The target is a bacterial sulfurtransferase of the TusA family, and the binder is a 117-residue nanobody.

Target sequence: MNADKTLDCVGLYCPMPIVKTAAKIKEMKPGEVLEVVADDKGIKLDMPAWCKSTGNECLGIEESGGEYKVYVKKK

Starting nanobody: EVQLVESGGGLVQPGGSLTLSCAASGFTLDDYVLAWYRQAPGKKRELVAFIASDGDAFYMDSVKGRFTISRDNAKNSVYLQMNSLRAEDTAVYYCAADDEETGEQSWGQGTLVTVSS

Predicted structure:
Amino acid sequence: MNADKTLDCVGLYCPMPIVKTAAKIKEMKPGEVLEVVADDKGIKLDMPAWCKSTGNECLGIEESGGEYKVYVKKK
Amino acid sequence: EVQLVESGGGLVQPGGSLTLSCAASGFTLDDYVLAWYRQAPGKKRELVAFIASDGDAFYMDSVKGRFTISRDNAKNSVYLQMNSLRAEDTAVYYCAADDEETGEQSWGQGTLVTVSS
């Protein structure tokens, strides 16, 4: 999936990928897509929940080789 | 020695309120992300809320509108105000501090909150 920016969260545990996503989203324009790369499986539950709570859109999660790529669209 | 110490847990009726406190010693919380987790019997530990070093807070949907996380850097502490408590909020609540740069975590020992139905 295409993204406007990428955030590397490999090696971080919950809540740190969410925290870094929140900080990065503040720098982005509405409609831009952030790719968040993580290897903590907790992101599969936490990122969609964060998006719902903040009004951002979780476009999807791609999983490969023990890594997760979560796509977040800024509202 | 680096420590996080939770306090304020106890027995409370449904609809009641509690304030949990977590004090750090041996390090300062200024550049840390602070979080509250909880673990109910037989369940995995789950995130409840976090607050970033700049004061930006996040809540899981199950507690949003009922719980408030706050930090007081001068007192080197983080708090969780819990209102409108329900039986499903019964758990051991853990304070955690995450170094924003490295992601290194420190955990408290936990404080028990029991909401009797």

The site comprises a target loop, Gly11 to Pro15, and two helical stretches, Met16 to Lys26 and Leu45 to Thr54. Numbering is sequential along each chain, with no antibody scheme, and residues belong to the binder unless marked as the target's. All structures and outcomes here are computed rather than measured, with each effect judged by comparing how predicted interfaces score. Each variant is built on the best design so far, called the incumbent.

## Variant 1

Q: What does Phe50Tyr + Asp56Glu + Asp98Asn do to the starting design?

A: The variant is predicted to bind better and becomes the incumbent. Each new side chain keeps its predecessor's role: Tyr50 lies against target Pro15, Ile18 and Val19, Glu56 forms a salt bridge with target Lys26, and Asn98 rests on target Met16. Asp61 loses its salt bridge to target Lys52, so the contacts do not explain the gain.

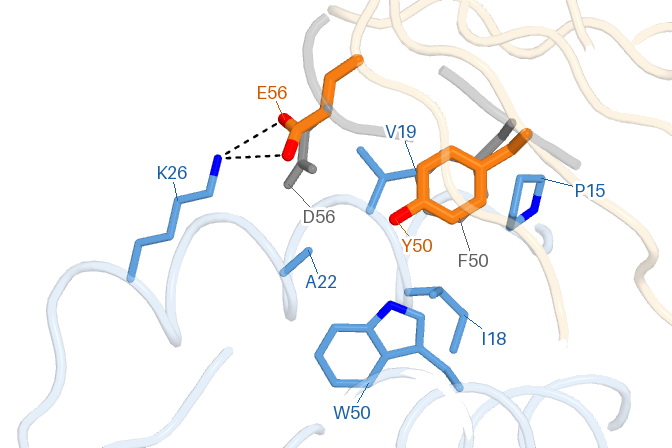
Phe50Tyr + Asp56Glu, with old side chains in gray, new ones in orange, and target residues including Pro15, Ile18, Val19 and Lys26 in blue. Dashes in these pictures mark polar contacts in a single prediction; the discussion ignores those that don't recur across predictions.

## Variant 2

Q: How does Tyr50Ser + Asp99Phe fare?

A: It is inferior by the score and is dropped. Ser50 still reaches target Pro15 but gives up target Ile18 and Val19, while residue 99 only grazes target Met16 in either form. Removing a ring from this hydrophobic patch is the likely cost, though neither mutation is tested alone.

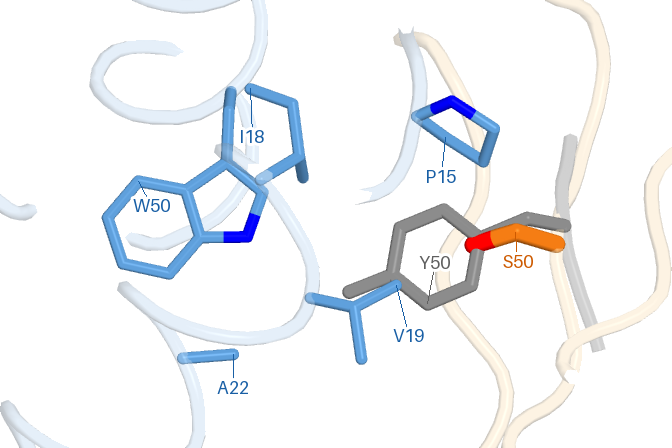
Tyr50Ser beside target Pro15, Ile18 and Val19.

## Variant 3

Q: What follows from Gln105Met alone?

A: Predicted binding is worse, so Gln105 stays. Glutamine lies against target Tyr13 and hydrogen-bonds to the backbone of target Cys14. With methionine, the binder cannot be placed reliably. Methionine is similar in length but has no amide, which suggests that the hydrogen bond helps anchor the binder.

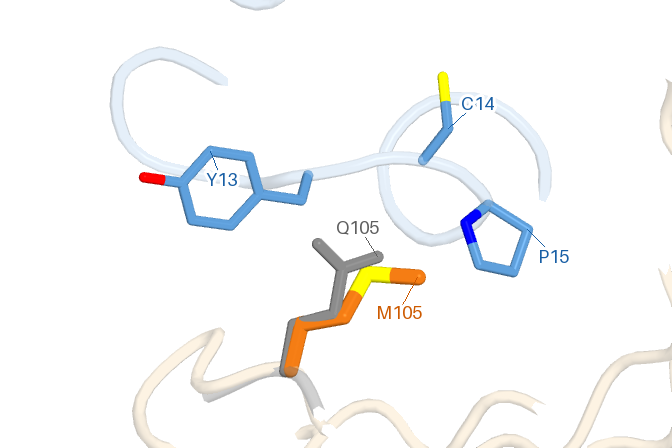
Gln105Met next to target Tyr13, Cys14 and Pro15.

## Variant 4

Q: How does Phe58Tyr + Tyr59Trp compare with the incumbent?

A: The two designs score about level, and the incumbent stands. Residue 58 trades target Thr54 for target Trp50 and Ser53, and residue 59 gains a backbone hydrogen bond to that serine. Met60, however, loses contact with target Ala49, so gains and losses may cancel.

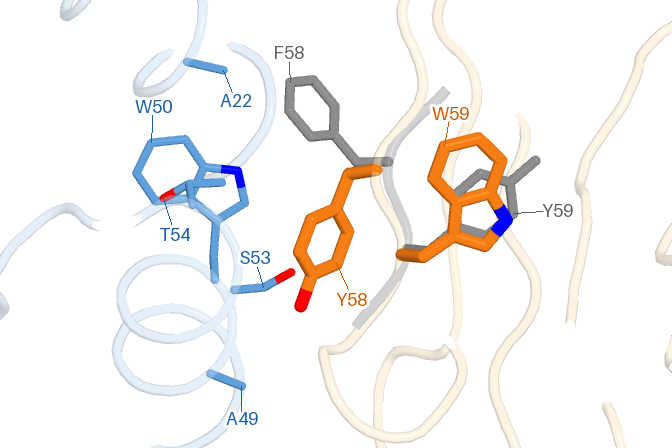
Phe58Tyr + Tyr59Trp with target Ala49, Trp50, Ser53 and Thr54.

## Variant 5

Q: What is the effect of Glu56Met + Asn98Ser?

A: This variant is predicted to bind worse and is set aside. Uncharged Met56 cannot keep the salt bridge to target Lys26 and merely brushes it. Ser98 still meets target Met16, but Lys64 loses its hydrogen bond to the backbone of target Ser53. The missing charge pair is one plausible cause.

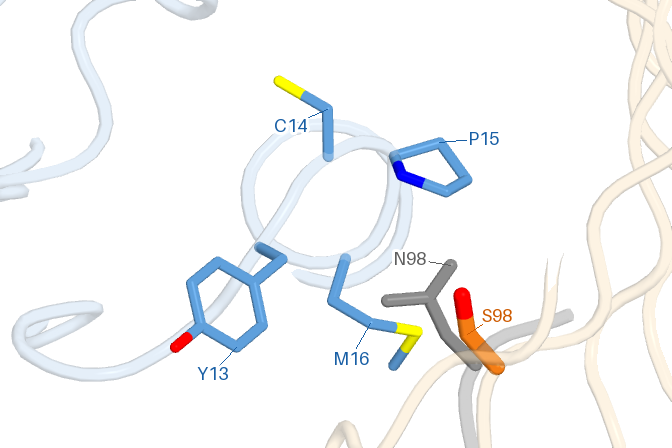
Asn98Ser near target Cys14, Pro15 and Met16.

## Variant 6

Q: What happens with Ala52Thr?

A: It is superior by the score and is carried forward. Ala52 has no consistent target contact, whereas Thr52 just reaches target Val19. The larger, branched side chain may fill a little space at the edge of the hydrophobic patch.

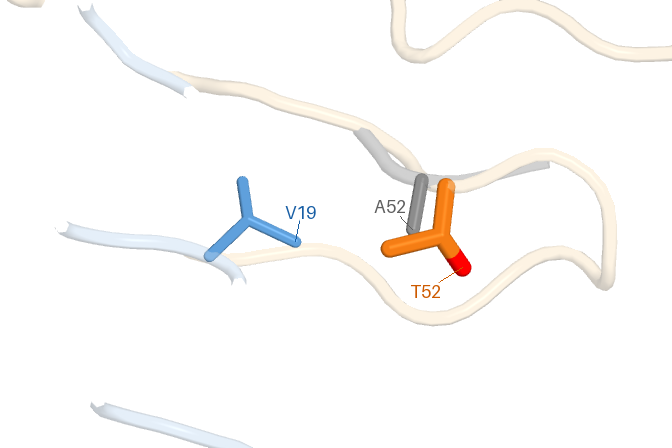
Ala52Thr beside target Val19.

## Variant 7

Q: Where does Glu56Asp + Asn98Thr rank?

A: It is inferior to the incumbent by the score and is discarded. Asp56 keeps the charge but is a carbon shorter, and the salt bridge to target Lys26 fades to a light touch. Thr98 stays against target Met16, while Leu47 loses target Pro15. Asp56 does form the bridge in the starting design, so length alone is an incomplete explanation.

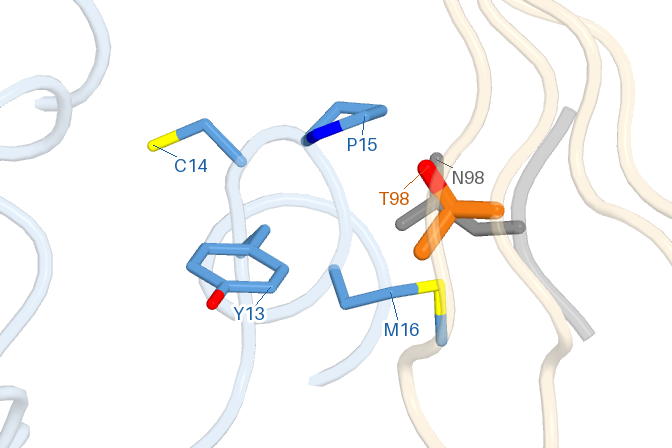
Asn98Thr near target Cys14, Pro15 and Met16.

## Variant 8

Q: What comes of Gly55Leu + Tyr59Phe?

A: Predicted binding improves, and both mutations are kept. Residue 55 has no steady target contact before or after. Residue 59 goes from skimming target Ser53 to forming a backbone hydrogen bond with it, and Lys64 adds a hydrogen bond and packing with the same serine. These gains may outweigh the loss of Met60's contact with target Ala49 and Asp61's backbone bond to target Ser53.

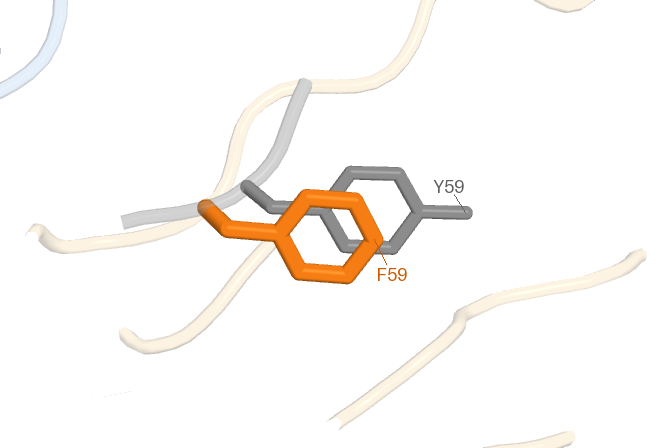
Tyr59Phe, with no target residue close enough to be drawn.

## Variant 9

Q: How does Asp31Asn + Thr52Ala + Phe59Tyr perform?

A: By the score it is inferior, and the incumbent remains. Residue 31 makes no consistent contact either way, Ala52 gives up the light touch on target Val19, and Tyr59 retains the backbone bond to target Ser53. Since Thr52 helps on its own in variant 6, reversing it probably contributes.

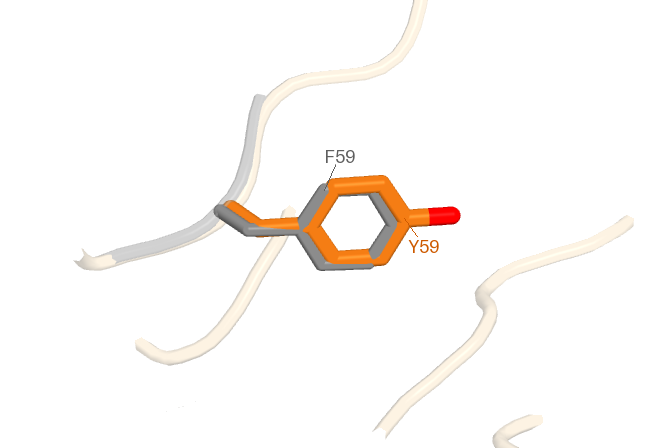
Phe59Tyr, with no target residue near enough to show.

## Variant 10

Q: What does Ala35Pro + Tyr50Gln + Asp99Glu bring?

A: It is predicted to bind far worse and is rejected. In the incumbent, Ala35 sits against target Pro15, Tyr50 covers target Val19 and Asp99 grazes target Met16. The variant has no dependable modelled placement to compare. Proline may disturb the strand carrying residue 35, and glutamine removes the ring at 50, but their effects cannot be separated.

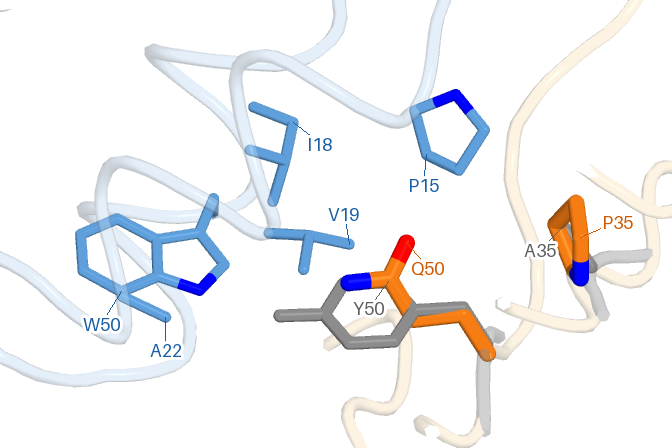
Ala35Pro + Tyr50Gln with target Pro15, Ile18 and Val19.

## Variant 11

Q: What is the result of Leu29Ile + Tyr32His?

A: The pair is superior by the score and joins the incumbent. Both positions are in CDR1, the first of the nanobody's variable loops, and neither touches the target consistently before or after. The contacts leave this gain unexplained.

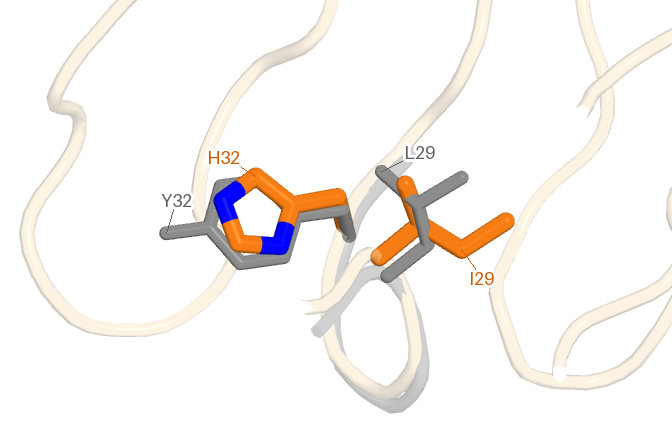
Leu29Ile + Tyr32His, with no target residue within drawing range.

## Variant 12

Q: How does the design respond to Phe58Leu + Asn98Phe?

A: Predicted binding is far worse, and neither mutation is kept. Leu58 holds target Trp50 but loses target Ser53. Phe98 spreads from target Met16 onto target Cys14 and Pro15, while Ala35 loses that proline and Gln105 its bond to that cysteine's backbone. Lys64 also loses a hydrogen bond to target Ser53, although Met60 and Asp61 regain earlier contacts. The bulky ring at 98 may crowd its neighbours off the target loop.

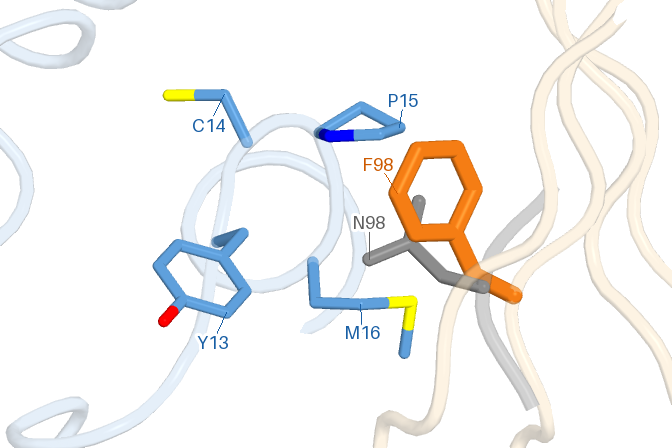
Asn98Phe with target Tyr13, Cys14, Pro15 and Met16.

## Variant 13

Q: What about Phe58Trp + Glu100Leu?

A: The score is essentially unchanged, so the incumbent stays. Trp58 keeps target Trp50 and Ser53, adds target Ala49 and hydrogen-bonds to the serine. Leu100 settles against target Met16, which Glu100 only skims. The added contact brings no clear predicted benefit.

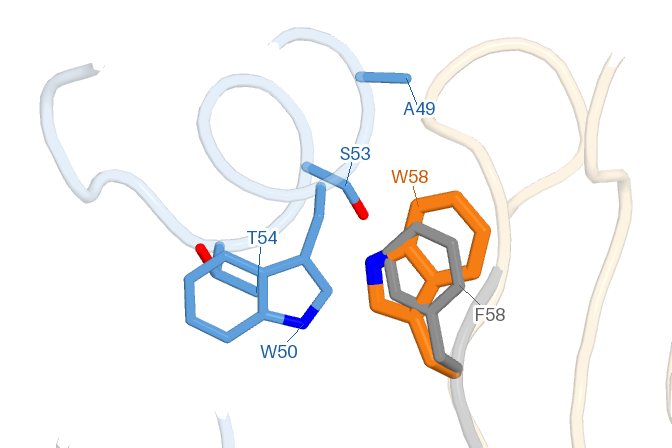
Phe58Trp beside target Ala49, Trp50 and Ser53.

## Variant 14

Q: How does Ala57Thr + Gly103Val turn out?

A: It is predicted to bind better and takes over as incumbent. Residue 57 has no steady contact in either form. Gly103 lightly touches target Tyr13, and Val103 extends that touch to target Gly11 and Leu12. Valine might complement the target loop or stiffen the binder's CDR3, but Thr57 could also contribute.

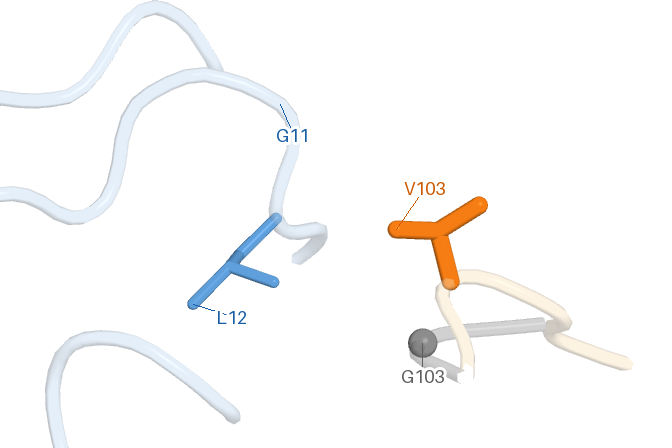
Gly103Val next to target Gly11 and Leu12.

## Variant 15

Q: What does Ala35Ser + Phe59Tyr + Asn98Pro do?

A: It is far inferior by the score and is dropped. All three positions keep their contacts, and Pro98 adds target Pro15. Elsewhere the interface shifts: Tyr37, Leu47 and Glu100 gain contacts, but packing is lost between Lys44 and target Leu45, Leu47 and target Asp46, and Asp61 and target Lys52. Proline may reshape CDR3, or polar Ser35 may suit target Pro15 poorly.

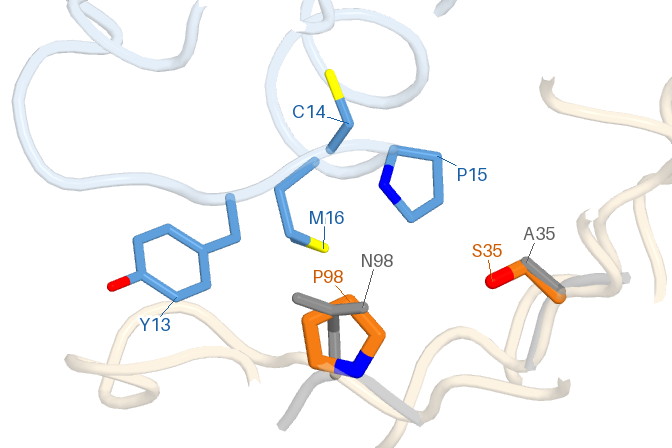
Ala35Ser + Asn98Pro near target Cys14, Pro15 and Met16.

## Variant 16

Q: Where does Asp31Asn + Tyr50Phe land?

A: It is predicted to bind worse, leaving the incumbent in place. Residue 31 again has no consistent contact. Phe50 keeps target Pro15 and Val19 and adds target Ile18, so the contacts do not account for the decline. Either mutation could be responsible.

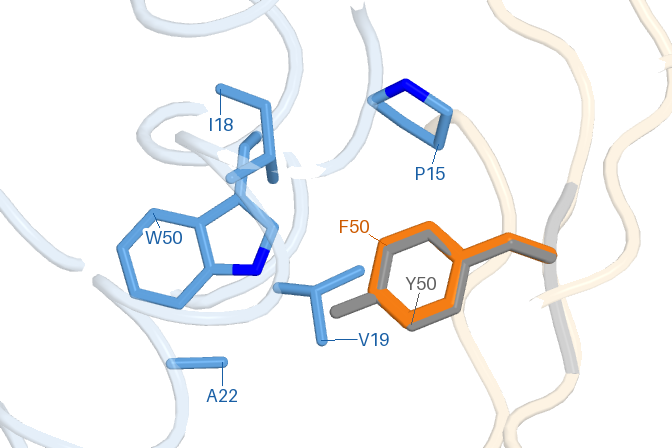
Tyr50Phe beside target Pro15, Ile18 and Val19.

## The resulting design

The best design is variant 14, which is predicted to bind far better than the start and has a confidently modelled interface. It carries Leu29Ile + Tyr32His + Phe50Tyr + Ala52Thr + Gly55Leu + Asp56Glu + Ala57Thr + Tyr59Phe + Asp98Asn + Gly103Val.

Final sequence: EVQLVESGGGLVQPGGSLTLSCAASGFTIDDHVLAWYRQAPGKKRELVAYITSDLETFFMDSVKGRFTISRDNAKNSVYLQMNSLRAEDTAVYYCAANDEETVEQSWGQGTLVTVSS

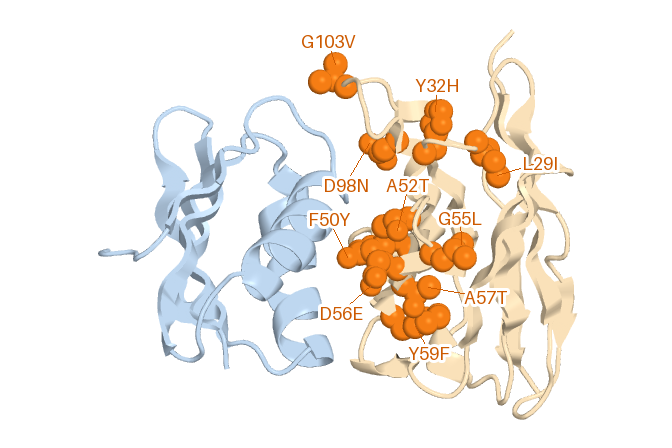
The final complex, with the target in pale blue, the binder in pale orange and side chains that differ from the start as orange spheres.

## What this target wants

The predictions favor hydrophobic cover over target Pro15, Met16 and Val19, supplied by Val33, a small Ala35, Leu47 and an aromatic ring at 50, with tyrosine in the best design. Threonine at 52 borders this patch and is the only improvement shown by a lone mutation.

Around the patch, they favor polar partners: Gln105 and Tyr37 for the backbone of target Cys14, Tyr37 also for target Asp46, glutamate at 56 for target Lys26, and Lys64 and the backbone of Phe59 for target Ser53. Position 58, against target Trp50, appears to accept phenylalanine, tyrosine or tryptophan, while a modestly sized asparagine at 98 lies against target Met16.

The predictions disfavor methionine at 105. They also disfavor variants that remove the ring at 50 or 58, neutralize 56, replace Ala35, or put phenylalanine or proline at 98, although each of these comes with other mutations. Extra contact is no assurance of better predicted binding, especially when established packing and hydrogen bonds are lost in exchange.